# Tuning a nanobody against a glutaredoxin family protein

The starting design was a 122-residue nanobody (VHH), set against a glutaredoxin family protein from Verrucomicrobiota. Every structure and binding outcome here came from computation, with nothing measured in the lab.

Target sequence: MKEKPIVYVKSGCPWCIEAEAYLKKKGIEYTVKEVRSDPAAMAEMVEISGQSKAPTMKLGGAVLADFGVEELVPFLAEQGVS

Starting nanobody: EVQLQASGGGLVQAGGSLRLSCAASGSVRSINTAAWYRQSPGKERELVAKSTVRGIYYADSVKGRFTISNDAAKNTVDLQMNSLKPEDTAVYYCNALVRLPRPGLKVIVNVWGQGTQVTVSS

The two are predicted to dock like this:
């Protein structure tokens, strides 16, 4: 994997917690940006995805918005990350 | 496999009008955010107009003369340019956030079109 995913999260969000747990279980390194406490991170998430719901992941040239693990799994496979 | 194709550029006299069009082709569900940028020789690229779900932005230098519009049915974003000035001479680029047709997934990609030259003579 040439670029690390960036995961935008909201503190206390169950889907965000589940997404991070999955990534850690799979040994996938990633950057996290928390958007409730960081207005710049929120602005970035909105800029790249056109919406404000978390979790949202940027991976290479694609963004997966407003997802759960069920959506994350096929997205990672499509991007060549397993 | 989404492409943006910009068209409508050309040579026009000052005071004239041009309509630029940016068409999305390939596997596209929708265009979310769309923008037009321009770049003149020796200058940095500048945002000209941007259409988002929260509103429309225009650069001060084009307010009242340019209008951005989005046609969801045709997957196009147009820039109507009126009262053109020699200072508007530039290569114009369209840019969009495009949602891909992925059942159950909200997959978005950022796509740029090729530039189209606009030349305004006095």
């Amino acid at each position: 994997m040439k670029e690390k995913p960036i995961v935008y999260v909201k503190s206390g969000c169950p889907w965000c917690i589940e997404a991070e747990a999955y990534l850690k279980k799979k040994g996938i390194e990633y950057t996290v940006k928390e958007v409730r406490s960081d207005p710049a991170a929120m602005a970035e998430m909105v800029e790249i995805s056109g919406q404000s719901k978390a979790p949202t992941m940027k991976l290479g040239g694609a963004v997966l918005a407003d997802f759960g693990v069920e959506e994350l799994v096929p997205f990672l496979a499509e991007q060549g990350v397993s | 496999e989404v492409q943006l194709q910009a068209s409508g550029g050309g040579l026009v006299q000052a005071g004239g009008s041009l309509r630029l069009s940016c068409a999305a082709s390939g596997s596209v569900r929708s265009i979310n955010t769309a923008a037009w940028y321009r770049q003149s020789p020796g200058k940095e690229r500048e945002l000209v107009a941007k259409s988002t779900v929260r509103g429309i932005y225009y650069a001060d230098s084009v307010k009242g003369r340019f209008t951005i519009s989005n046609d969801a049915a045709k997957n196009t974003v147009d820039l109507q340019m009126n009262s053109l000035k020699p200072e508007d001479t530039a290569v114009y680029y369209c840019n969009a956030l495009v949602r891909l047709p992925r059942p159950g997934l909200k997959v978005i990609v950022n796509v740029w079109g090729q530039g189209t030259q606009v030349t305004v003579s006095s």

Numbering runs sequentially along each chain, without an antibody scheme. The nanobody's CDR3 lay along a target strand, its Lys106 and Ile108 forming backbone hydrogen bonds with target Ala65 and Val63. Nearby, nanobody Leu97, Leu105, Val107 and Val109 packed against the target's surface. Salt bridges joined nanobody Lys50, Arg102 and Lys106 to target Glu47, Glu78 and Asp66, respectively.

Each step mutated the running best, the top nanobody so far, and was compared with it.

## The helix end at target Ile48 and Ser49

The first step was Leu97→Tyr in CDR3, where leucine had packed on target Ile48 and Ser49. With it in place, the binder was predicted to outperform the starting design, and it became the running best. Tyrosine bridged target Ile48 and Val63, its ring probably covering this hydrophobic patch more fully. Nanobody Asn32 and Thr33 also gained hydrogen bonds to the target backbone at Ser49 and Glu47, while Val109 lost its packing on target Ala62.

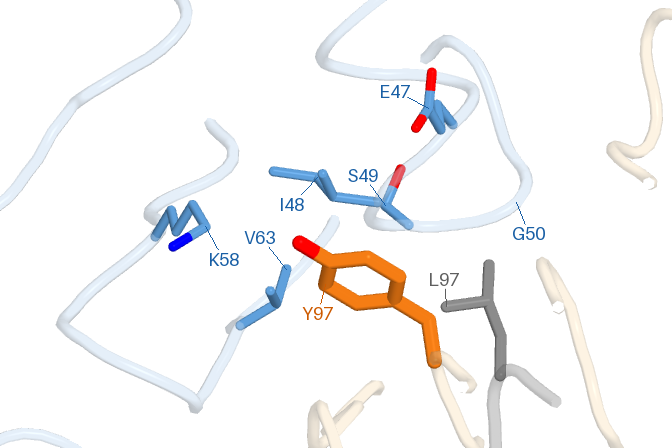
Leu97→Tyr near target Ile48, Ser49 and Val63, with the old side chain gray, the new one orange and target residues blue. Throughout, dashed lines are the polar contacts of just the one model drawn; the discussion ignores those that don't recur across predictions.

Asn32→Ser changed the CDR1 residue that now hydrogen-bonded to target Ser49 and packed on Gly50. The binder was expected to bind less tightly, so asparagine stayed. Serine only grazed the target, apparently too short to maintain either contact.

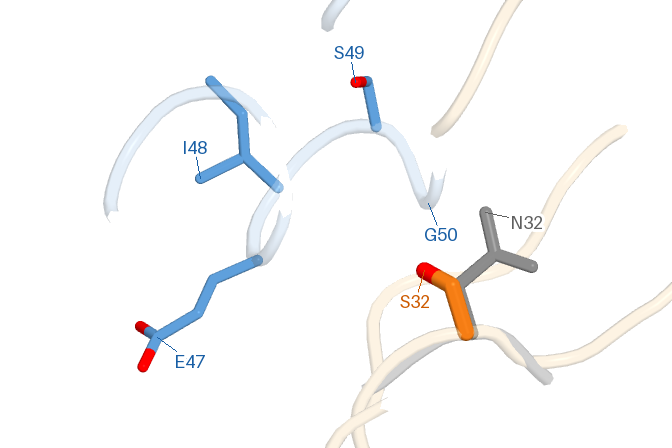
Asn32→Ser beside target Ser49 and Gly50.

## CDR3 along the strand, CDR2 on the helix

Val107→Phe enlarged a CDR3 residue resting on target Phe75. What it did, basically, was sharply reduce predicted binding, and it was dropped. Phenylalanine touched both target Phe75 and Ala62, but nanobody Asn32 came off target Gly50. The ring may have been too bulky to fit without shifting the binder.

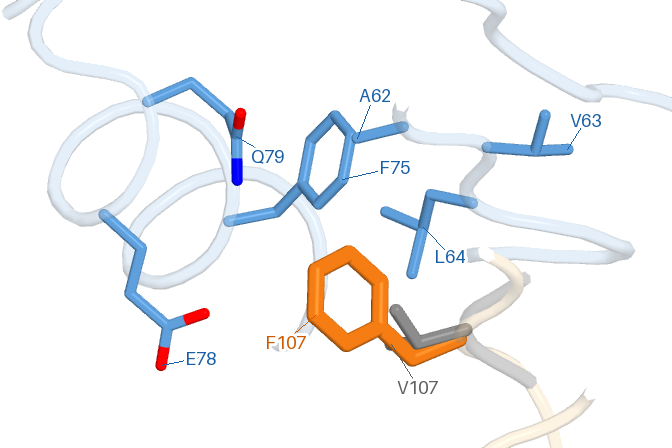
Val107→Phe near target Ala62 and Phe75.

Asn110→His altered a CDR3 residue that packed on target Gly61 and shared a backbone hydrogen bond with it. The computed verdict was greatly reduced binding, so asparagine remained. No reliable bound arrangement emerged, leaving the cause uncertain, though a ring might fit poorly so close to the target's backbone.

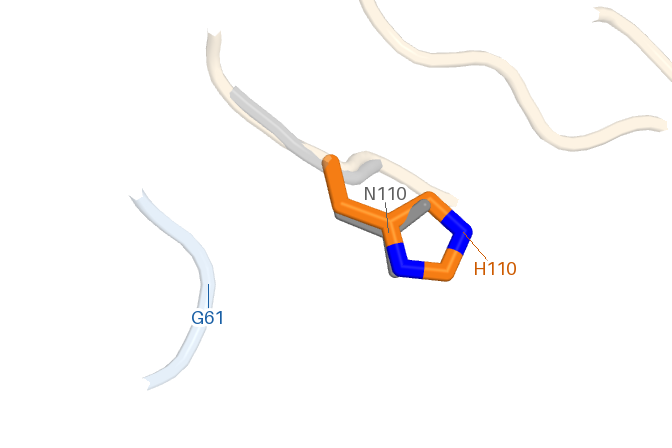
Asn110→His next to target Gly61.

In CDR2, Arg54→Leu replaced an arginine lying against target Ala43 and Val46. The modelled interface was likely better than that of the running best, and leucine was carried forward. It touched the same two residues, so the contacts alone did not explain the gain. Plausibly, a compact hydrophobic side chain suited these nonpolar partners better than a flexible, charged one.

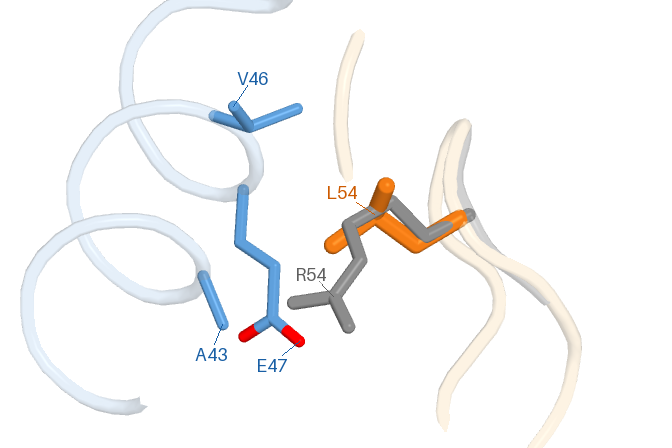
Arg54→Leu against target Ala43 and Val46.

Asn110→Asp returned to the backbone hydrogen bond with target Gly61. For predicted binding, it was essentially inconsequential, and it was not adopted. Aspartate kept the bond and packed on the glycine. Set beside histidine, this suggested that asparagine-like size and shape mattered more than neutrality.

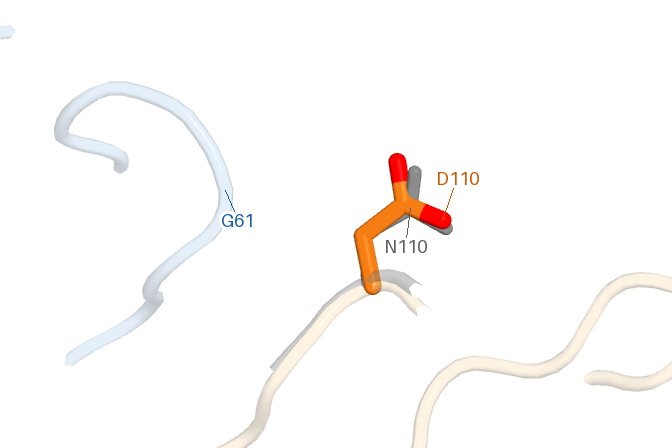
Asn110→Asp next to target Gly61.

Val109→Trp came at a CDR3 position that only brushed target Gly61. With it in place, the binder was predicted to underperform the running best by a wide margin, so valine stayed. Tryptophan reached target Ala62, but nanobody Leu105 lost target Glu71, and Lys106 switched its salt bridge from target Asp66 to Glu71. Accommodating the large ring seemed to have disturbed the loop.

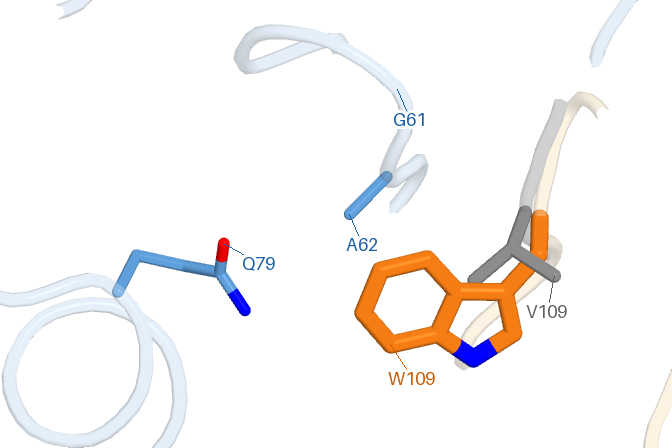
Val109→Trp near target Gly61 and Ala62.

## CDR3 and its hydrophobic and acidic neighbours

Tyr97→Asp replaced the ring spanning target Ile48 and Val63. The binder was expected to bind far less tightly, and the mutation was discarded. Its placement could not be modelled with confidence. A short, charged side chain would probably cover that patch poorly and be costly to bury.

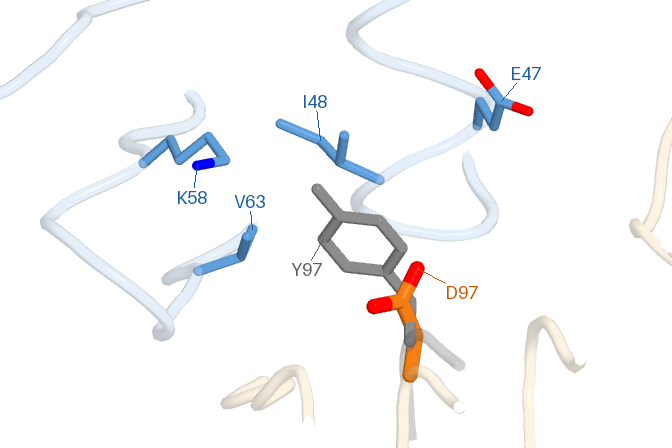
Tyr97→Asp near target Ile48 and Val63.

Lys106→Ile changed the residue that packed on target Ala65, bonded to its backbone and formed a salt bridge with Asp66. Its basic effect was to reduce predicted binding, so lysine was retained. Isoleucine preserved both Ala65 contacts but could not pair with the aspartate, the likeliest cost. Nanobody Val107 also slipped off target Phe75.

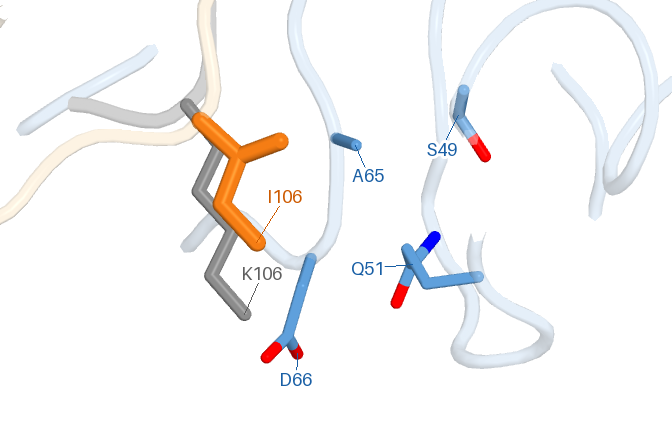
Lys106→Ile beside target Ala65 and Asp66.

Next door, Leu105→Met swapped a leucine that packed on target Glu71. The computed verdict was improved binding, making this the new running best. Methionine kept that contact and added target Phe75, which nanobody Val107 gave up. The longer, unbranched side chain probably settled more easily against this helix.

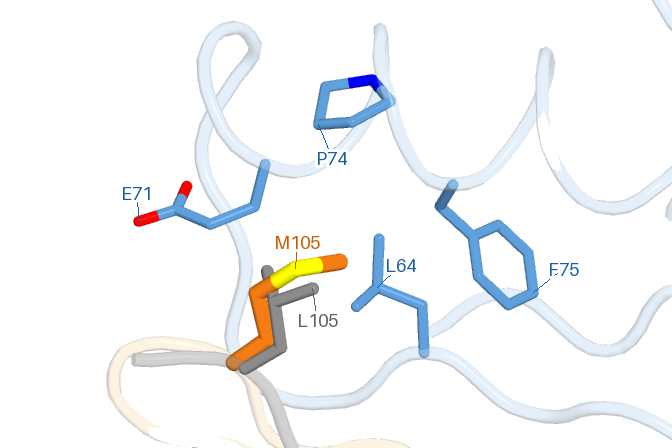
Leu105→Met among target Leu64, Glu71, Pro74 and Phe75.

Val98→Ile involved a CDR3 residue with no consistent target contact. The modelled interface was likely on a par with that of the running best, and valine stayed. Isoleucine found no lasting partner either, which presumably made its extra carbon irrelevant.

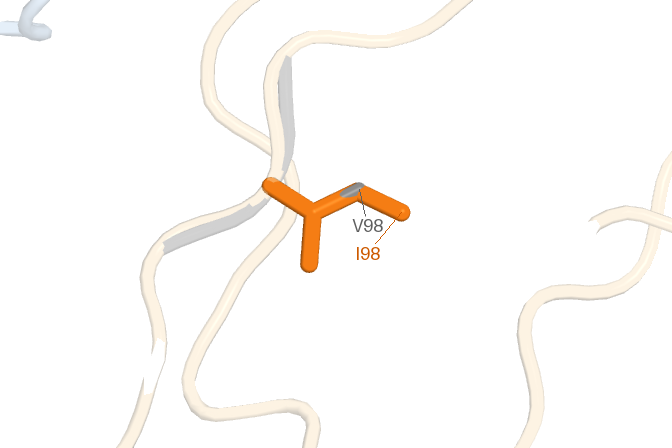
Val98→Ile, with no target residue close enough to draw.

Tyr97→Thr put a small polar residue where tyrosine met target Ile48 and Val63. For predicted binding, it was very harmful, and it was rejected. Threonine hardly reached target Glu47 and Ile48. Nanobody Val53, Val107 and Val109 picked up contacts, but these apparently could not compensate for the uncovered patch.

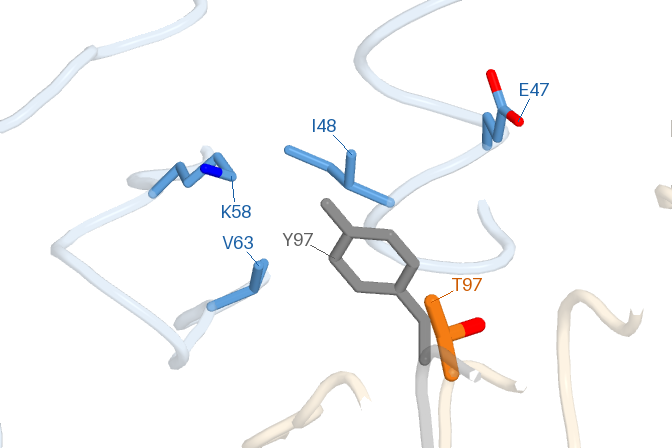
Tyr97→Thr near target Glu47, Ile48 and Val63.

Lys106→Ser/Val107→Ala shortened two neighbours: the lysine engaged target Ala65 and Asp66, while the valine now only skimmed target Val63, Leu64 and Phave75's ring. With both in place, the binder was predicted to fall far below the running best, and neither was kept. No dependable complex was modelled. Losing the lysine's charge may have contributed, but the two effects could not be separated.

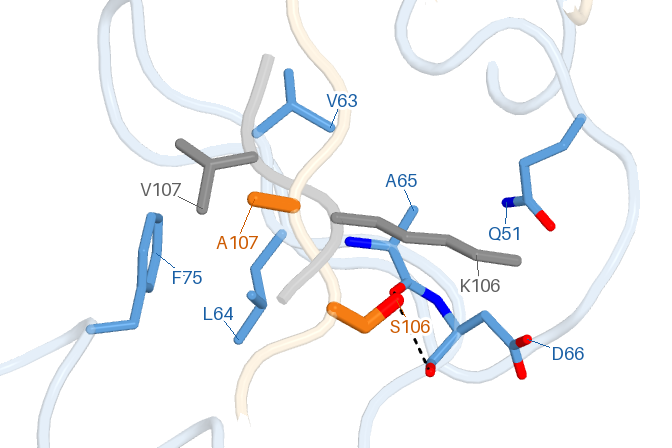
Lys106→Ser/Val107→Ala near target Leu64, Ala65, Asp66 and Phe75.

Tyr97→Arg brought a long, positive side chain to the position covering target Ile48 and Val63. The binder was expected to bind much less tightly, so tyrosine remained. Arginine touched Ile48 but missed Val63. Of the five residues seen here, only tyrosine packed on both, suggesting that a broad, uncharged surface counted for more than length.

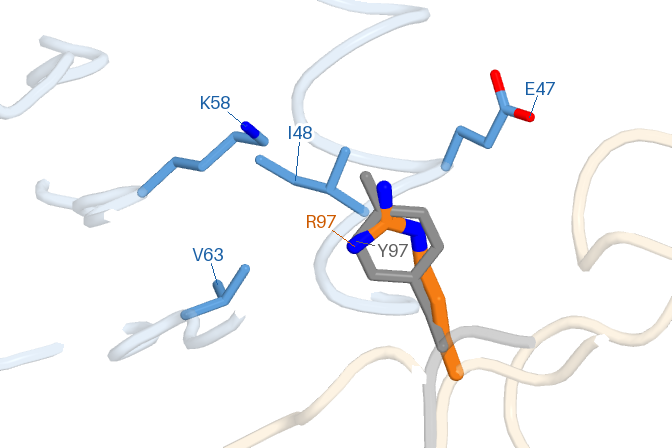
Tyr97→Arg near target Ile48, Lys58 and Val63.

## CDR1 and CDR2 around target Glu47

Asn32→Pro/Val53→Pro changed both loops. The asparagine had bonded to target Ser49 and packed on Gly50, while the valine had made only glancing contact with target Val46. What the pair did was boost predicted binding, and both were carried forward. Pro32 lost the hydrogen bond but, unlike the earlier serine, stayed on Gly50, and Pro53 packed on Val46. Proline restricts the backbone and may have steadied the loops, though neither mutation could be credited alone.

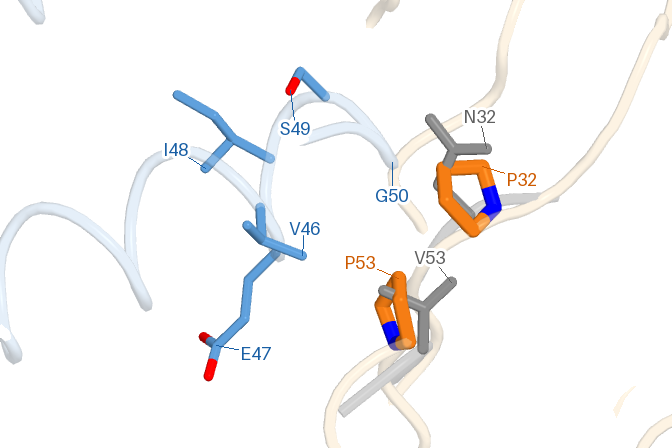
Asn32→Pro/Val53→Pro along target Val46, Ser49 and Gly50.

Lys50→Tyr replaced the CDR2 lysine that formed a salt bridge with target Glu47. The computed verdict was reduced binding, so lysine stayed. Tyrosine packed on the glutamate and hydrogen-bonded to it, but a neutral partner was probably a poor substitute for an opposite charge.

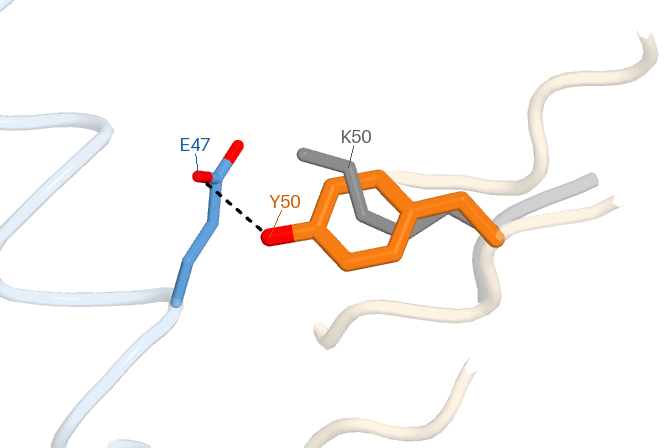
Lys50→Tyr facing target Glu47.

Thr52→Ser trimmed a methyl group from a CDR2 residue packed on target Glu47. The modelled interface was likely about equal to that of the running best, and threonine was retained. Serine kept the packing and added a hydrogen bond, while nanobody Pro53 and Leu54 gained contacts with target Gly50 and Glu47. These additions brought no clear predicted advantage.

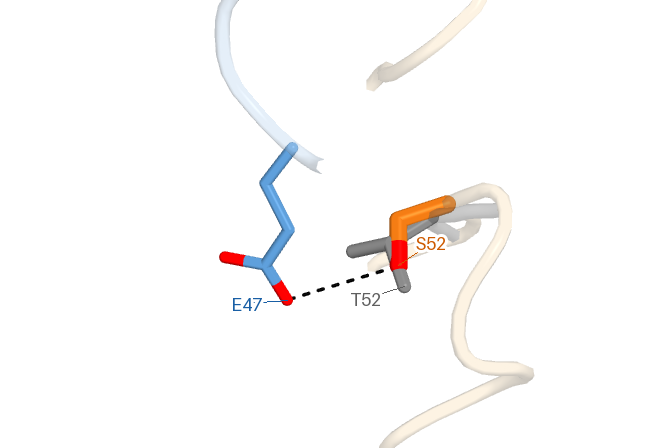
Thr52→Ser beside target Glu47.

Arg29→Ser changed a CDR1 residue that had no stable hold on the target. For predicted binding, it made little difference, and it was not taken up. Serine also stayed clear, consistent with a position outside the interface.

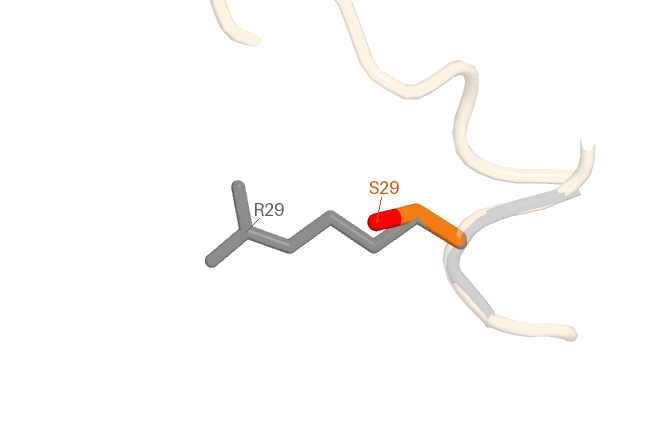
Arg29→Ser, with no target residue near enough to show.

## What this target wants

The best design overall carried Asn32→Pro/Val53→Pro/Arg54→Leu/Leu97→Tyr/Leu105→Met. It was predicted to bind far better than the starting nanobody, with a confidently modelled interface.

Final nanobody: EVQLQASGGGLVQAGGSLRLSCAASGSVRSIPTAAWYRQSPGKERELVAKSTPLGIYYADSVKGRFTISNDAAKNTVDLQMNSLKPEDTAVYYCNAYVRLPRPGMKVIVNVWGQGTQVTVSS

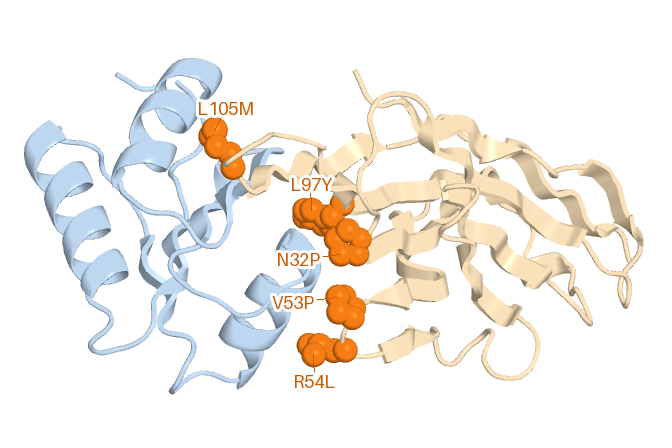
The final complex, with the target pale blue, the binder pale orange and side chains that differ from the start as orange spheres.

The predictions favored well-fitted, largely nonpolar side chains on three patches: nanobody Tyr97 across target Ile48 and Val63, Leu54 on target Ala43 and Val46, and Met105 among target Leu64, Glu71, Pro74 and Phe75. Prolines at nanobody positions 32 and 53 were favored as a pair.

They also favored lysines at nanobody positions 50 and 106, opposite target Glu47 and Asp66. Nanobody Arg102's salt bridge to target Glu78 was present in both the starting and final designs but was never tested. Backbone hydrogen bonds from nanobody Lys106, Ile108 and Asn110 to target Ala65, Val63 and Gly61 held CDR3 in register.

The predictions argued against small or charged residues at nanobody position 97, serine at 32, neutral replacements for the two lysines, and bulky rings at 107, 109 and 110. Along that stretch of CDR3, the target appeared to prefer compact side chains that left the backbone pairing undisturbed.